# Nanobody replacements against Cas2

The target is the CRISPR-associated endonuclease Cas2 from Armatimonas sp.

Target sequence: MLYVLTYDIPSNRRRLKAANVILDYGGRYQKSSFECDLSTDRRYRELIGRLWDVLNPEEDTIRIYRVCGECRPFAKTLGIDTVPEPLQKVLIL

Starting nanobody, numbered sequentially along the chain: QVQLQESGGGLVQAGGSLRLSCAASGRTGTLKNMGWFRQAPGKEREFVAAVFWFGGNTYYADSVKGRFTISRDNAKNTVFLQMNSLKPEDTAVYYCAGTTDVTLSVKKGVFDYWGKGTQVTVSS

Predicted starting complex, target first:
């Protein structure tokens, strides 16, 4: 099951930790946007639990959208060099 | 469209308990996260407790941890706030709130639906 995650995390420390967690499950498309393959409920619950360990829900926002399989081939990219980043352990911006 | 209605507020002495209820009506299948906020006179509305749709996780403001418990009865589209060991600083209007999106946030701006509020007054 494909998911898109976006976040707004003001703290640099929490943002780095959150990004590192999410990258174990998928790839980064934009600075604050990810696409994750959560093929099982266990992987989904695991990701949510690990994000809870990192976030301050009073200051941070993560939104999670499920994308249907048939919708994925219609995704379009505008702009130059917008190829998804490869899966990494750490991304420092 | 969803309507939220709080009940259970009132006057209670310090150390006492109250249980707030929030009944949801209308298109309640669209509700995801639900929670409670409160607003004391002259202060901004602040977060109290939330129950998250996926996994049923709960989150509490530090000022109420260990004293307040949020729970949800999906069959009745109702969320509850059990308030124990009440203090005068808990005096406020308590608001029920709900989201339509799955989110990992308790910021008031992510909540789409709000009740009218119920007064809780804790006397010394």
């Amino acid at each position: 099951m494909l998911y898109v995650l976006t976040y707004d995390i003001p703290s640099n420390r929490r943002r780095l930790k959150a990004a590192n967690v999410i990258l174990d499950y998928g790839g980064r498309y934009q600075k604050s946007s990810f696409e994750c393959d959560l093929s099982t409920d266990r992987r989904y619950r695991e990701l949510i639990g690990r994000l809870w360990d990192v976030l301050n829900p009073e200051e941070d926002t993560i939104r999670i959208y499920r994308v249907c399989g048939e919708c994925r081939p219609f995704a379009k990219t505008l702009g130059i060099d917008t190829v998804p980043e490869p899966l990494q352990k750490v991304l420092i911006l | 469209q969803v309507q939220l209605q709080e009940s259970g507020g009132g006057l209670v002495q310090a150390g006492g308990s109250l249980r707030l209820s929030c009944a949801a009506s209308g298109r309640t299948g669209t509700l995801k996260n639900m929670g409670w906020f409160r607003q004391a006179p002259g202060k901004e509305r602040e977060f109290v407790a939330a129950v998250f749709w996926f996994g049923g996780n709960t989150y509490y403001a530090d000022s109420v941890k260990g004293r307040f418990t949020i729970s949800r009865d999906n069959a009745k589209n109702t969320v509850f706030l059990q308030m124990n060991s009440l203090k005068p600083e808990d005096t406020a209007v308590y608001y029920c709130a709900g989201t339509t999106d799955v989110t990992l946030s308790v910021k008031k701006g992510v909540f789409d639906y709000w009740g009218k509020g119920t007064q809780v007054t804790v006397s010394s």

All structures and binding outcomes here are computed predictions, not measurements.

## K to R at position 107

When K to R at position 107 is introduced into the parent sequence (the best design so far), predicted binding holds steady. Either side chain at this CDR3 position rests against the target's acidic loop residues E58 and E59. Both are long and positively charged, which probably makes them interchangeable. The parent keeps K107.

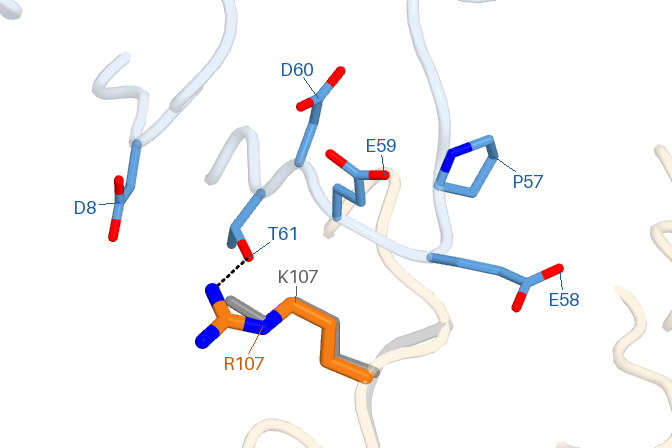
K to R at position 107 near target E58 and E59, with the old side chain gray, the new one orange and target residues blue. Each close-up shows one of several predicted models, with close polar atoms joined by dashes; the description keeps to bonds found in a majority of the models.

## N to D at position 57

N to D at position 57 yields a mutant with about the same predicted binding as the parent. In CDR2, N57 only grazes target W52, and D57 only grazes target I48. The added charge has little to act on, and N57 stays.

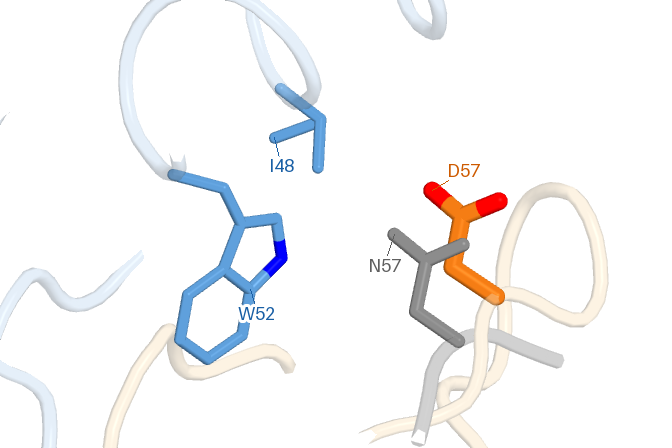
N to D at position 57, with target I48 and W52.

## S to H at position 105

My guess from the modelling is that S to H at position 105 greatly weakens binding. The parent's S105, in CDR3, hydrogen-bonds to the backbone of target D60 and to T61, which it also lies against. The mutant has no reliable predicted placement, so I can only infer that the ring is too bulky. S105 stays.

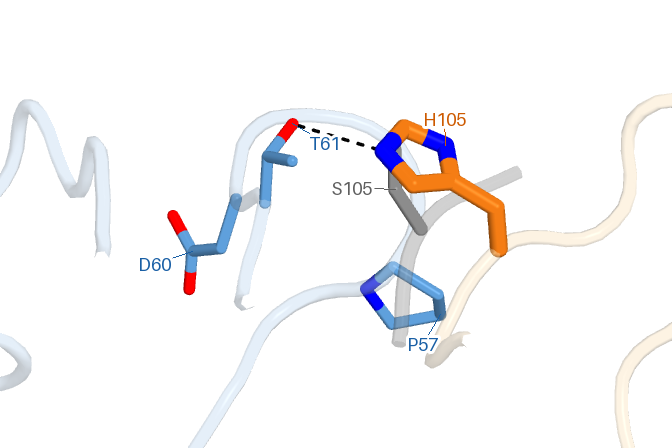
S to H at position 105, with target P57, D60 and T61.

## S to D at position 105

There is reason to expect that S to D at position 105 makes binding much weaker. Again the complex cannot be modelled with confidence. Aspartate lacks serine's hydrogen-bond donor and brings negative charge toward an acidic target loop. Both failures suggest a need for a small, neutral side chain, and the parent keeps its serine.

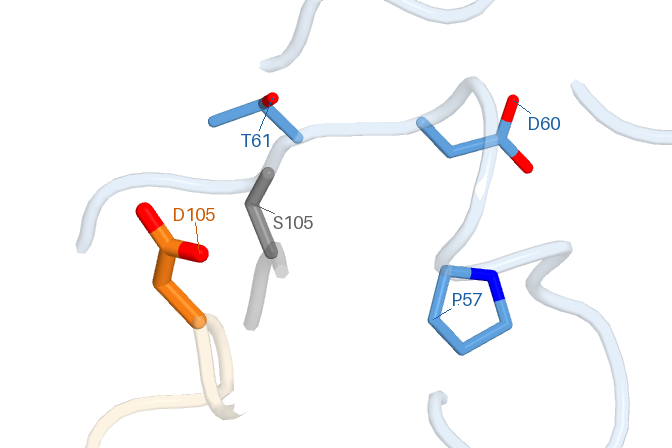
S to D at position 105, with target P57, D60 and T61.

## L to I at position 104

The mutant with L to I at position 104 is predicted to bind neither more nor less strongly than the parent. L104, in CDR3, nestles among target L51, W52, L55 and I62. Isoleucine loses the packing against I62 but keeps the rest, including the backbone hydrogen bond to I62, while binder D101 gains contact with target Y65. This hydrophobic patch seems to accept either shape. L104 stays.

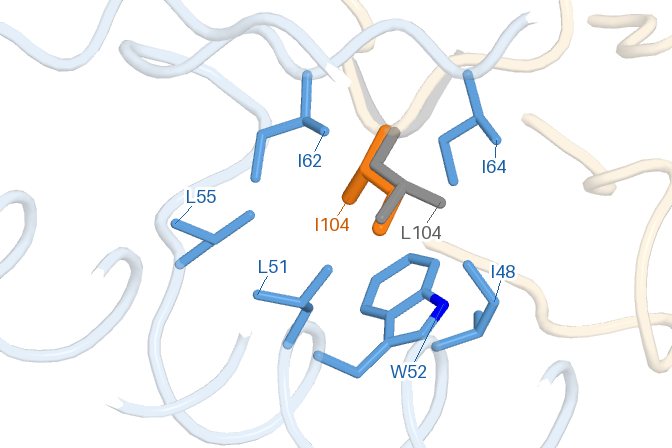
L to I at position 104, with target L51, W52, L55 and I62.

## G to I at position 55

Following G to I at position 55, the complex shows greatly improved predicted binding. G55, in CDR2, has no side chain and makes no lasting contact. Isoleucine reaches I48 and W52 on the target's helix, and covering that hydrophobic surface likely outweighs the contact lost between binder L104 and target L51. This mutant becomes the parent sequence.

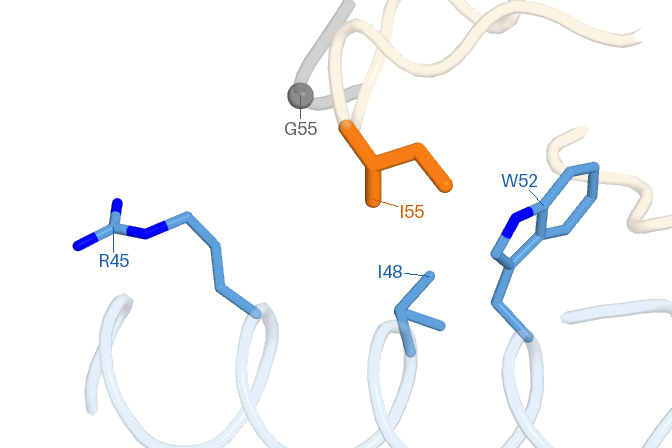
G to I at position 55, with target R45, I48 and W52.

## V to N at position 110

When V to N at position 110 is introduced, predicted binding stays level. V110, in CDR3, just brushes target T61 and R63, whereas asparagine hydrogen-bonds to both. Those bonds may merely replace ones the polar groups would make with water. V110 stays.

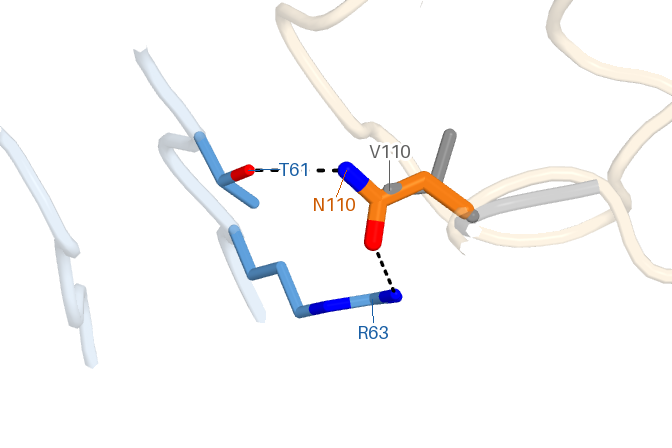
V to N at position 110, with target T61 and R63.

## V to L at position 106

V to L at position 106 yields a far looser binder in the prediction. V106, in CDR3, sits against target P57 and E58 and makes a backbone hydrogen bond with P57. Leucine keeps the P57 interactions but loses E58.

Other contacts shift too. Binder Y59 loses its hydrogen bond to target E58, and binder F54 and N57 lose target I48 and W52, respectively. Binder F47, F54 and L104 gain target E58, Y44 and L51, in that order. The longer side chain may be nudging the whole nanobody out of position. V106 stays.

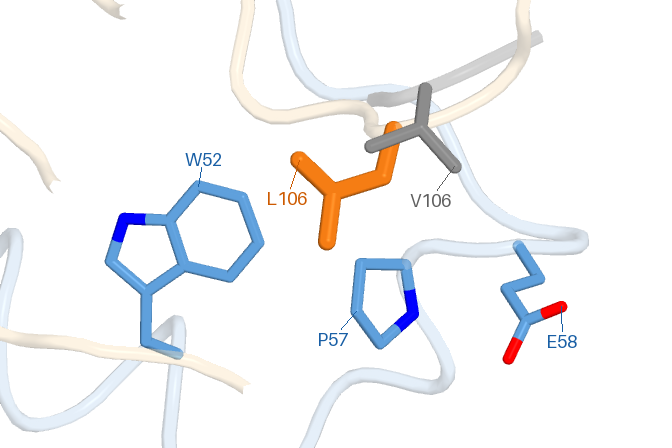
V to L at position 106, with target W52, P57 and E58.

## F to V at position 54

Going by the prediction, my guess is that F to V at position 54 strengthens binding. In this parent, F54 in CDR2 lies against target I48 alone. Valine contacts both Y44 and I48, its backbone hydrogen-bonds to target R45, and binder L104 regains target L51. The smaller side chain probably lets the loop settle closer to the helix. V54 joins I55 in the parent sequence.

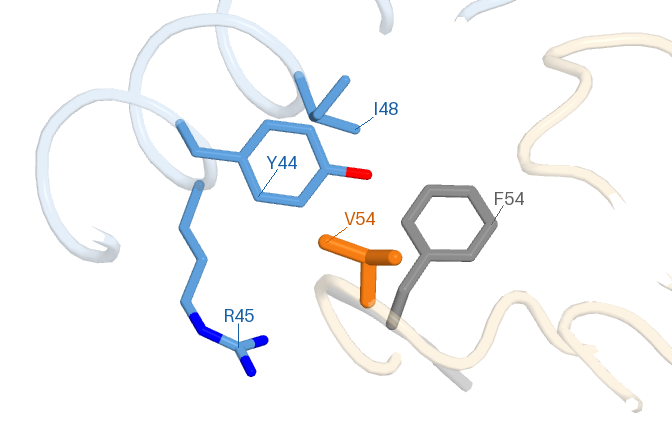
F to V at position 54, with target Y44, R45 and I48.

## K to Y at position 107

There is reason to expect that K to Y at position 107 makes binding far weaker. K107 runs along target E58 and E59 and hydrogen-bonds to the E59 backbone. Tyrosine gives all that up for a glancing contact with P57. Since arginine is tolerated, this acidic loop appears to prefer a flexible, positive side chain. K107 stays.

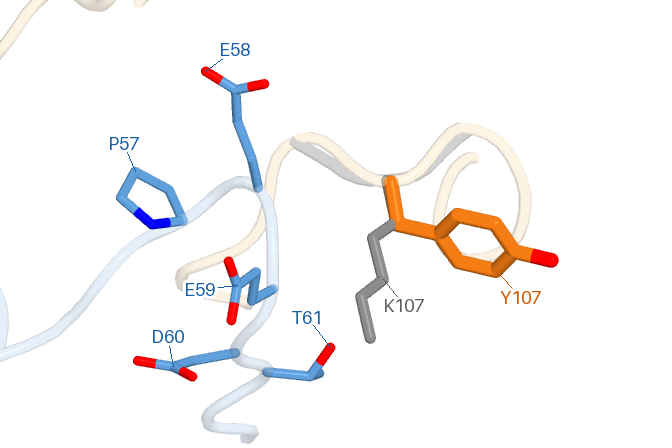
K to Y at position 107, with target P57, E58 and E59.

## D to G at position 101

The mutant with D to G at position 101 is predicted to bind about as well as the parent. D101, in CDR3, forms a salt bridge with target R63 in the starting design, but in this parent it only skims Y65. Glycine makes no persistent contact, so little seems to be lost. D101 stays.

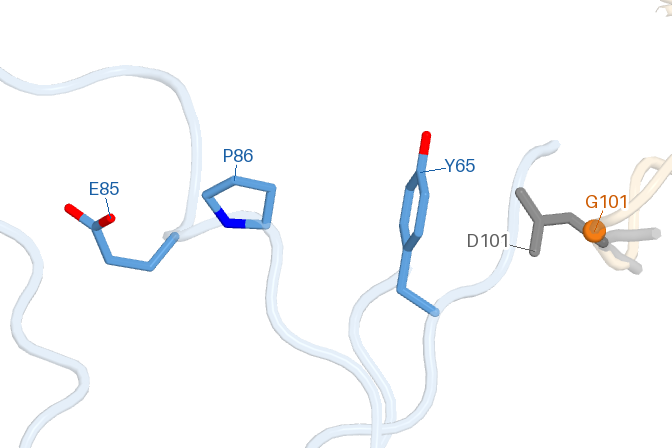
D to G at position 101, with target Y65, E85 and P86.

## V to I at position 106

Following V to I at position 106, the complex shows impaired predicted binding. Isoleucine keeps valine's packing against target P57 and E58 and its backbone bond, so the contacts do not explain the decline. Leucine also loses here, which suggests little room for an extra carbon. V106 stays.

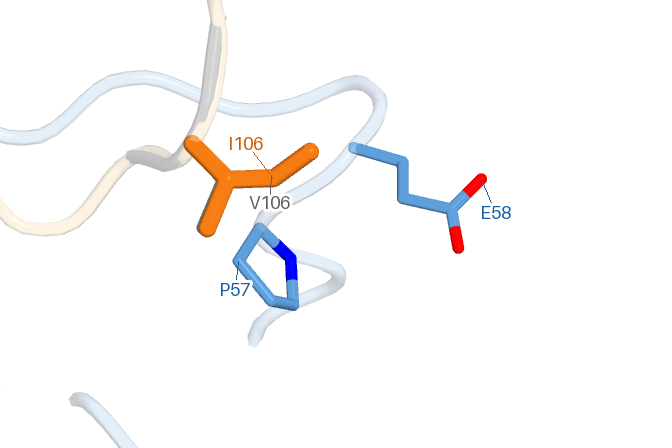
V to I at position 106, with target P57 and E58.

## N to M at position 57

When N to M at position 57 is introduced, predicted binding barely moves. N57 now rests on target W52, and methionine does the same, while binder L104 loses target L51. The greasier side chain finds no additional partner, and N57 stays.

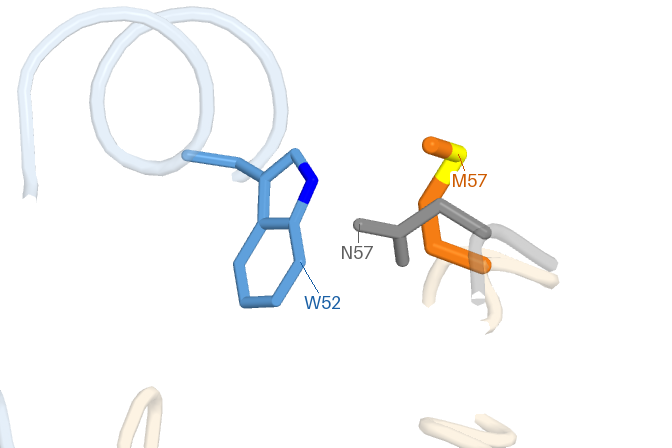
N to M at position 57, with target W52.

## T to V at position 103

T to V at position 103 yields a tighter predicted binder. T103, in CDR3, only lightly touches T61, I62 and R63 on the target's strand. Valine, similar in shape but with a methyl in place of the hydroxyl, settles against R63, plausibly along the nonpolar stretch of that side chain. The gain comes despite binder S105 losing its hydrogen bond to target T61. V103 is carried into the parent sequence.

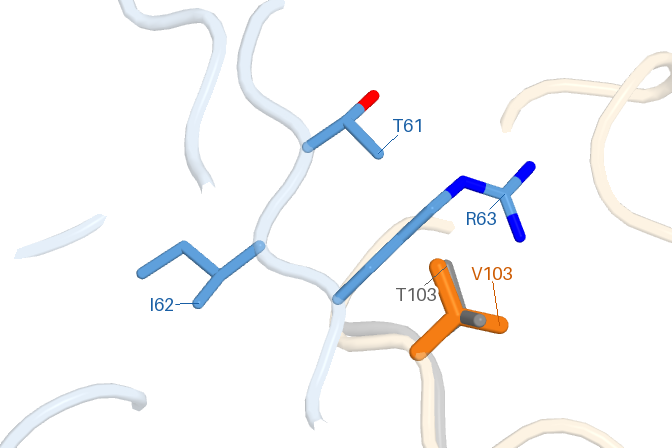
T to V at position 103, with target T61, I62 and R63.

## N to G at position 57

My guess from the modelling is that N to G at position 57 leaves binding unchanged. Glycine gives up the contact with target W52. Elsewhere, binder I55 loses target R45 and binder S105 regains its bond to target T61. With D, M and G all tolerated, this side chain seems to contribute little. N57 stays.

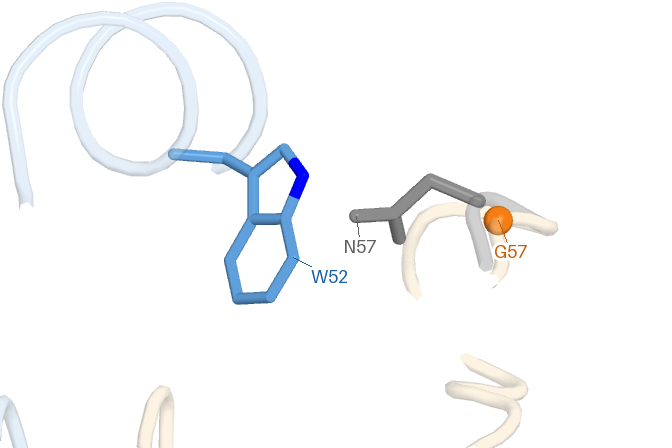
N to G at position 57, with target W52.

## V to N at position 110

There is reason to expect that V to N at position 110, now in the parent carrying V54, I55 and V103, makes binding neither stronger nor weaker. Asparagine again turns faint contacts with target T61 and R63 into hydrogen bonds, while binder I55 loses target R45. As before, the bonds bring no net benefit, and V110 stays.

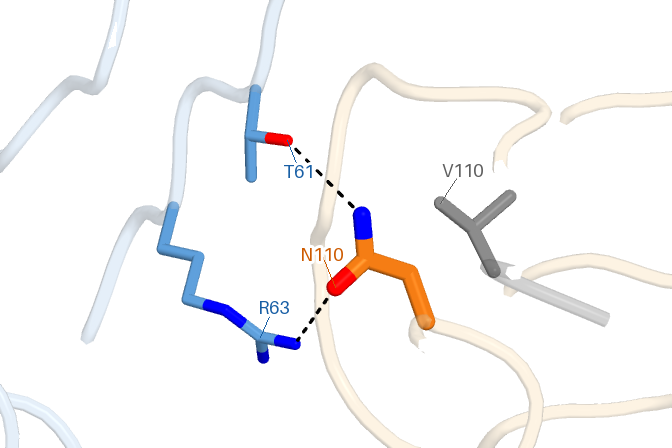
V to N at position 110, with target T61 and R63.

## K to I at position 108

The mutant with K to I at position 108 matches the parent in predicted binding. Neither residue at this CDR3 position holds a contact with the target, which likely explains the tie, although binder S105 recovers its bond to target T61. K108 stays.

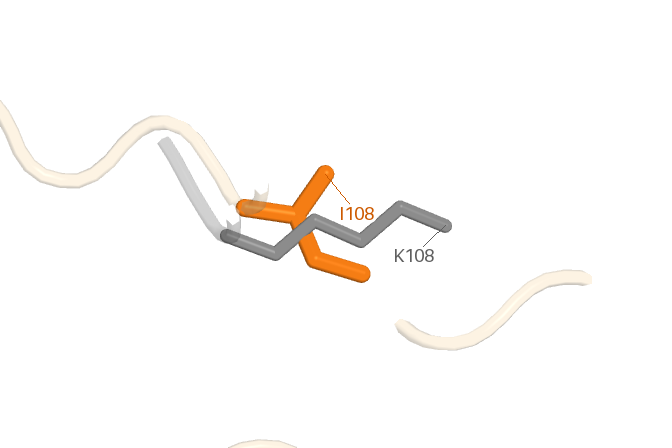
K to I at position 108, with no target residue close enough to draw.

## The resulting design

The best design carries G to I at position 55, F to V at position 54 and T to V at position 103. It is predicted to bind far better than the starting nanobody, with a confidently modelled interface.

Final sequence: QVQLQESGGGLVQAGGSLRLSCAASGRTGTLKNMGWFRQAPGKEREFVAAVFWVIGNTYYADSVKGRFTISRDNAKNTVFLQMNSLKPEDTAVYYCAGTTDVVLSVKKGVFDYWGKGTQVTVSS

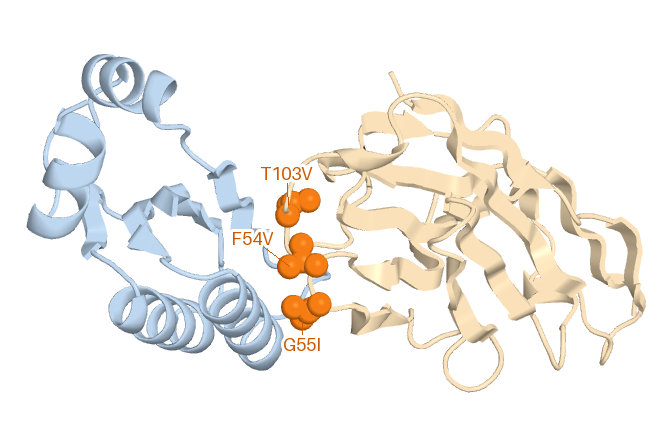
The whole final complex, with the target pale blue, the binder pale orange and side chains that differ from the start as orange spheres.

## What this target wants from a binder

The predictions favor hydrophobic coverage of the target's helix around Y44, I48 and W52. In CDR2, that means a compact valine at binder position 54 and isoleucine at 55, alongside F52 on target W52. From CDR3, leucine or isoleucine at 104 covers the adjoining patch at target L51, W52 and L55.

Binder positions 102, 104 and 106 make backbone hydrogen bonds with target I64, I62 and P57, and binder Y59 bonds to target E58. Along CDR3, the predictions favor valine at 103 against target R63, a small serine at 105, valine at 106, and lysine or arginine at 107 beside target E58 and E59.

They argue against bulk or negative charge at 105, larger aliphatic side chains at 106, and tyrosine at 107. Binder positions 57, 101, 108 and 110 tolerate the replacements tried, and extra hydrogen bonds from 110 bring no predicted gain.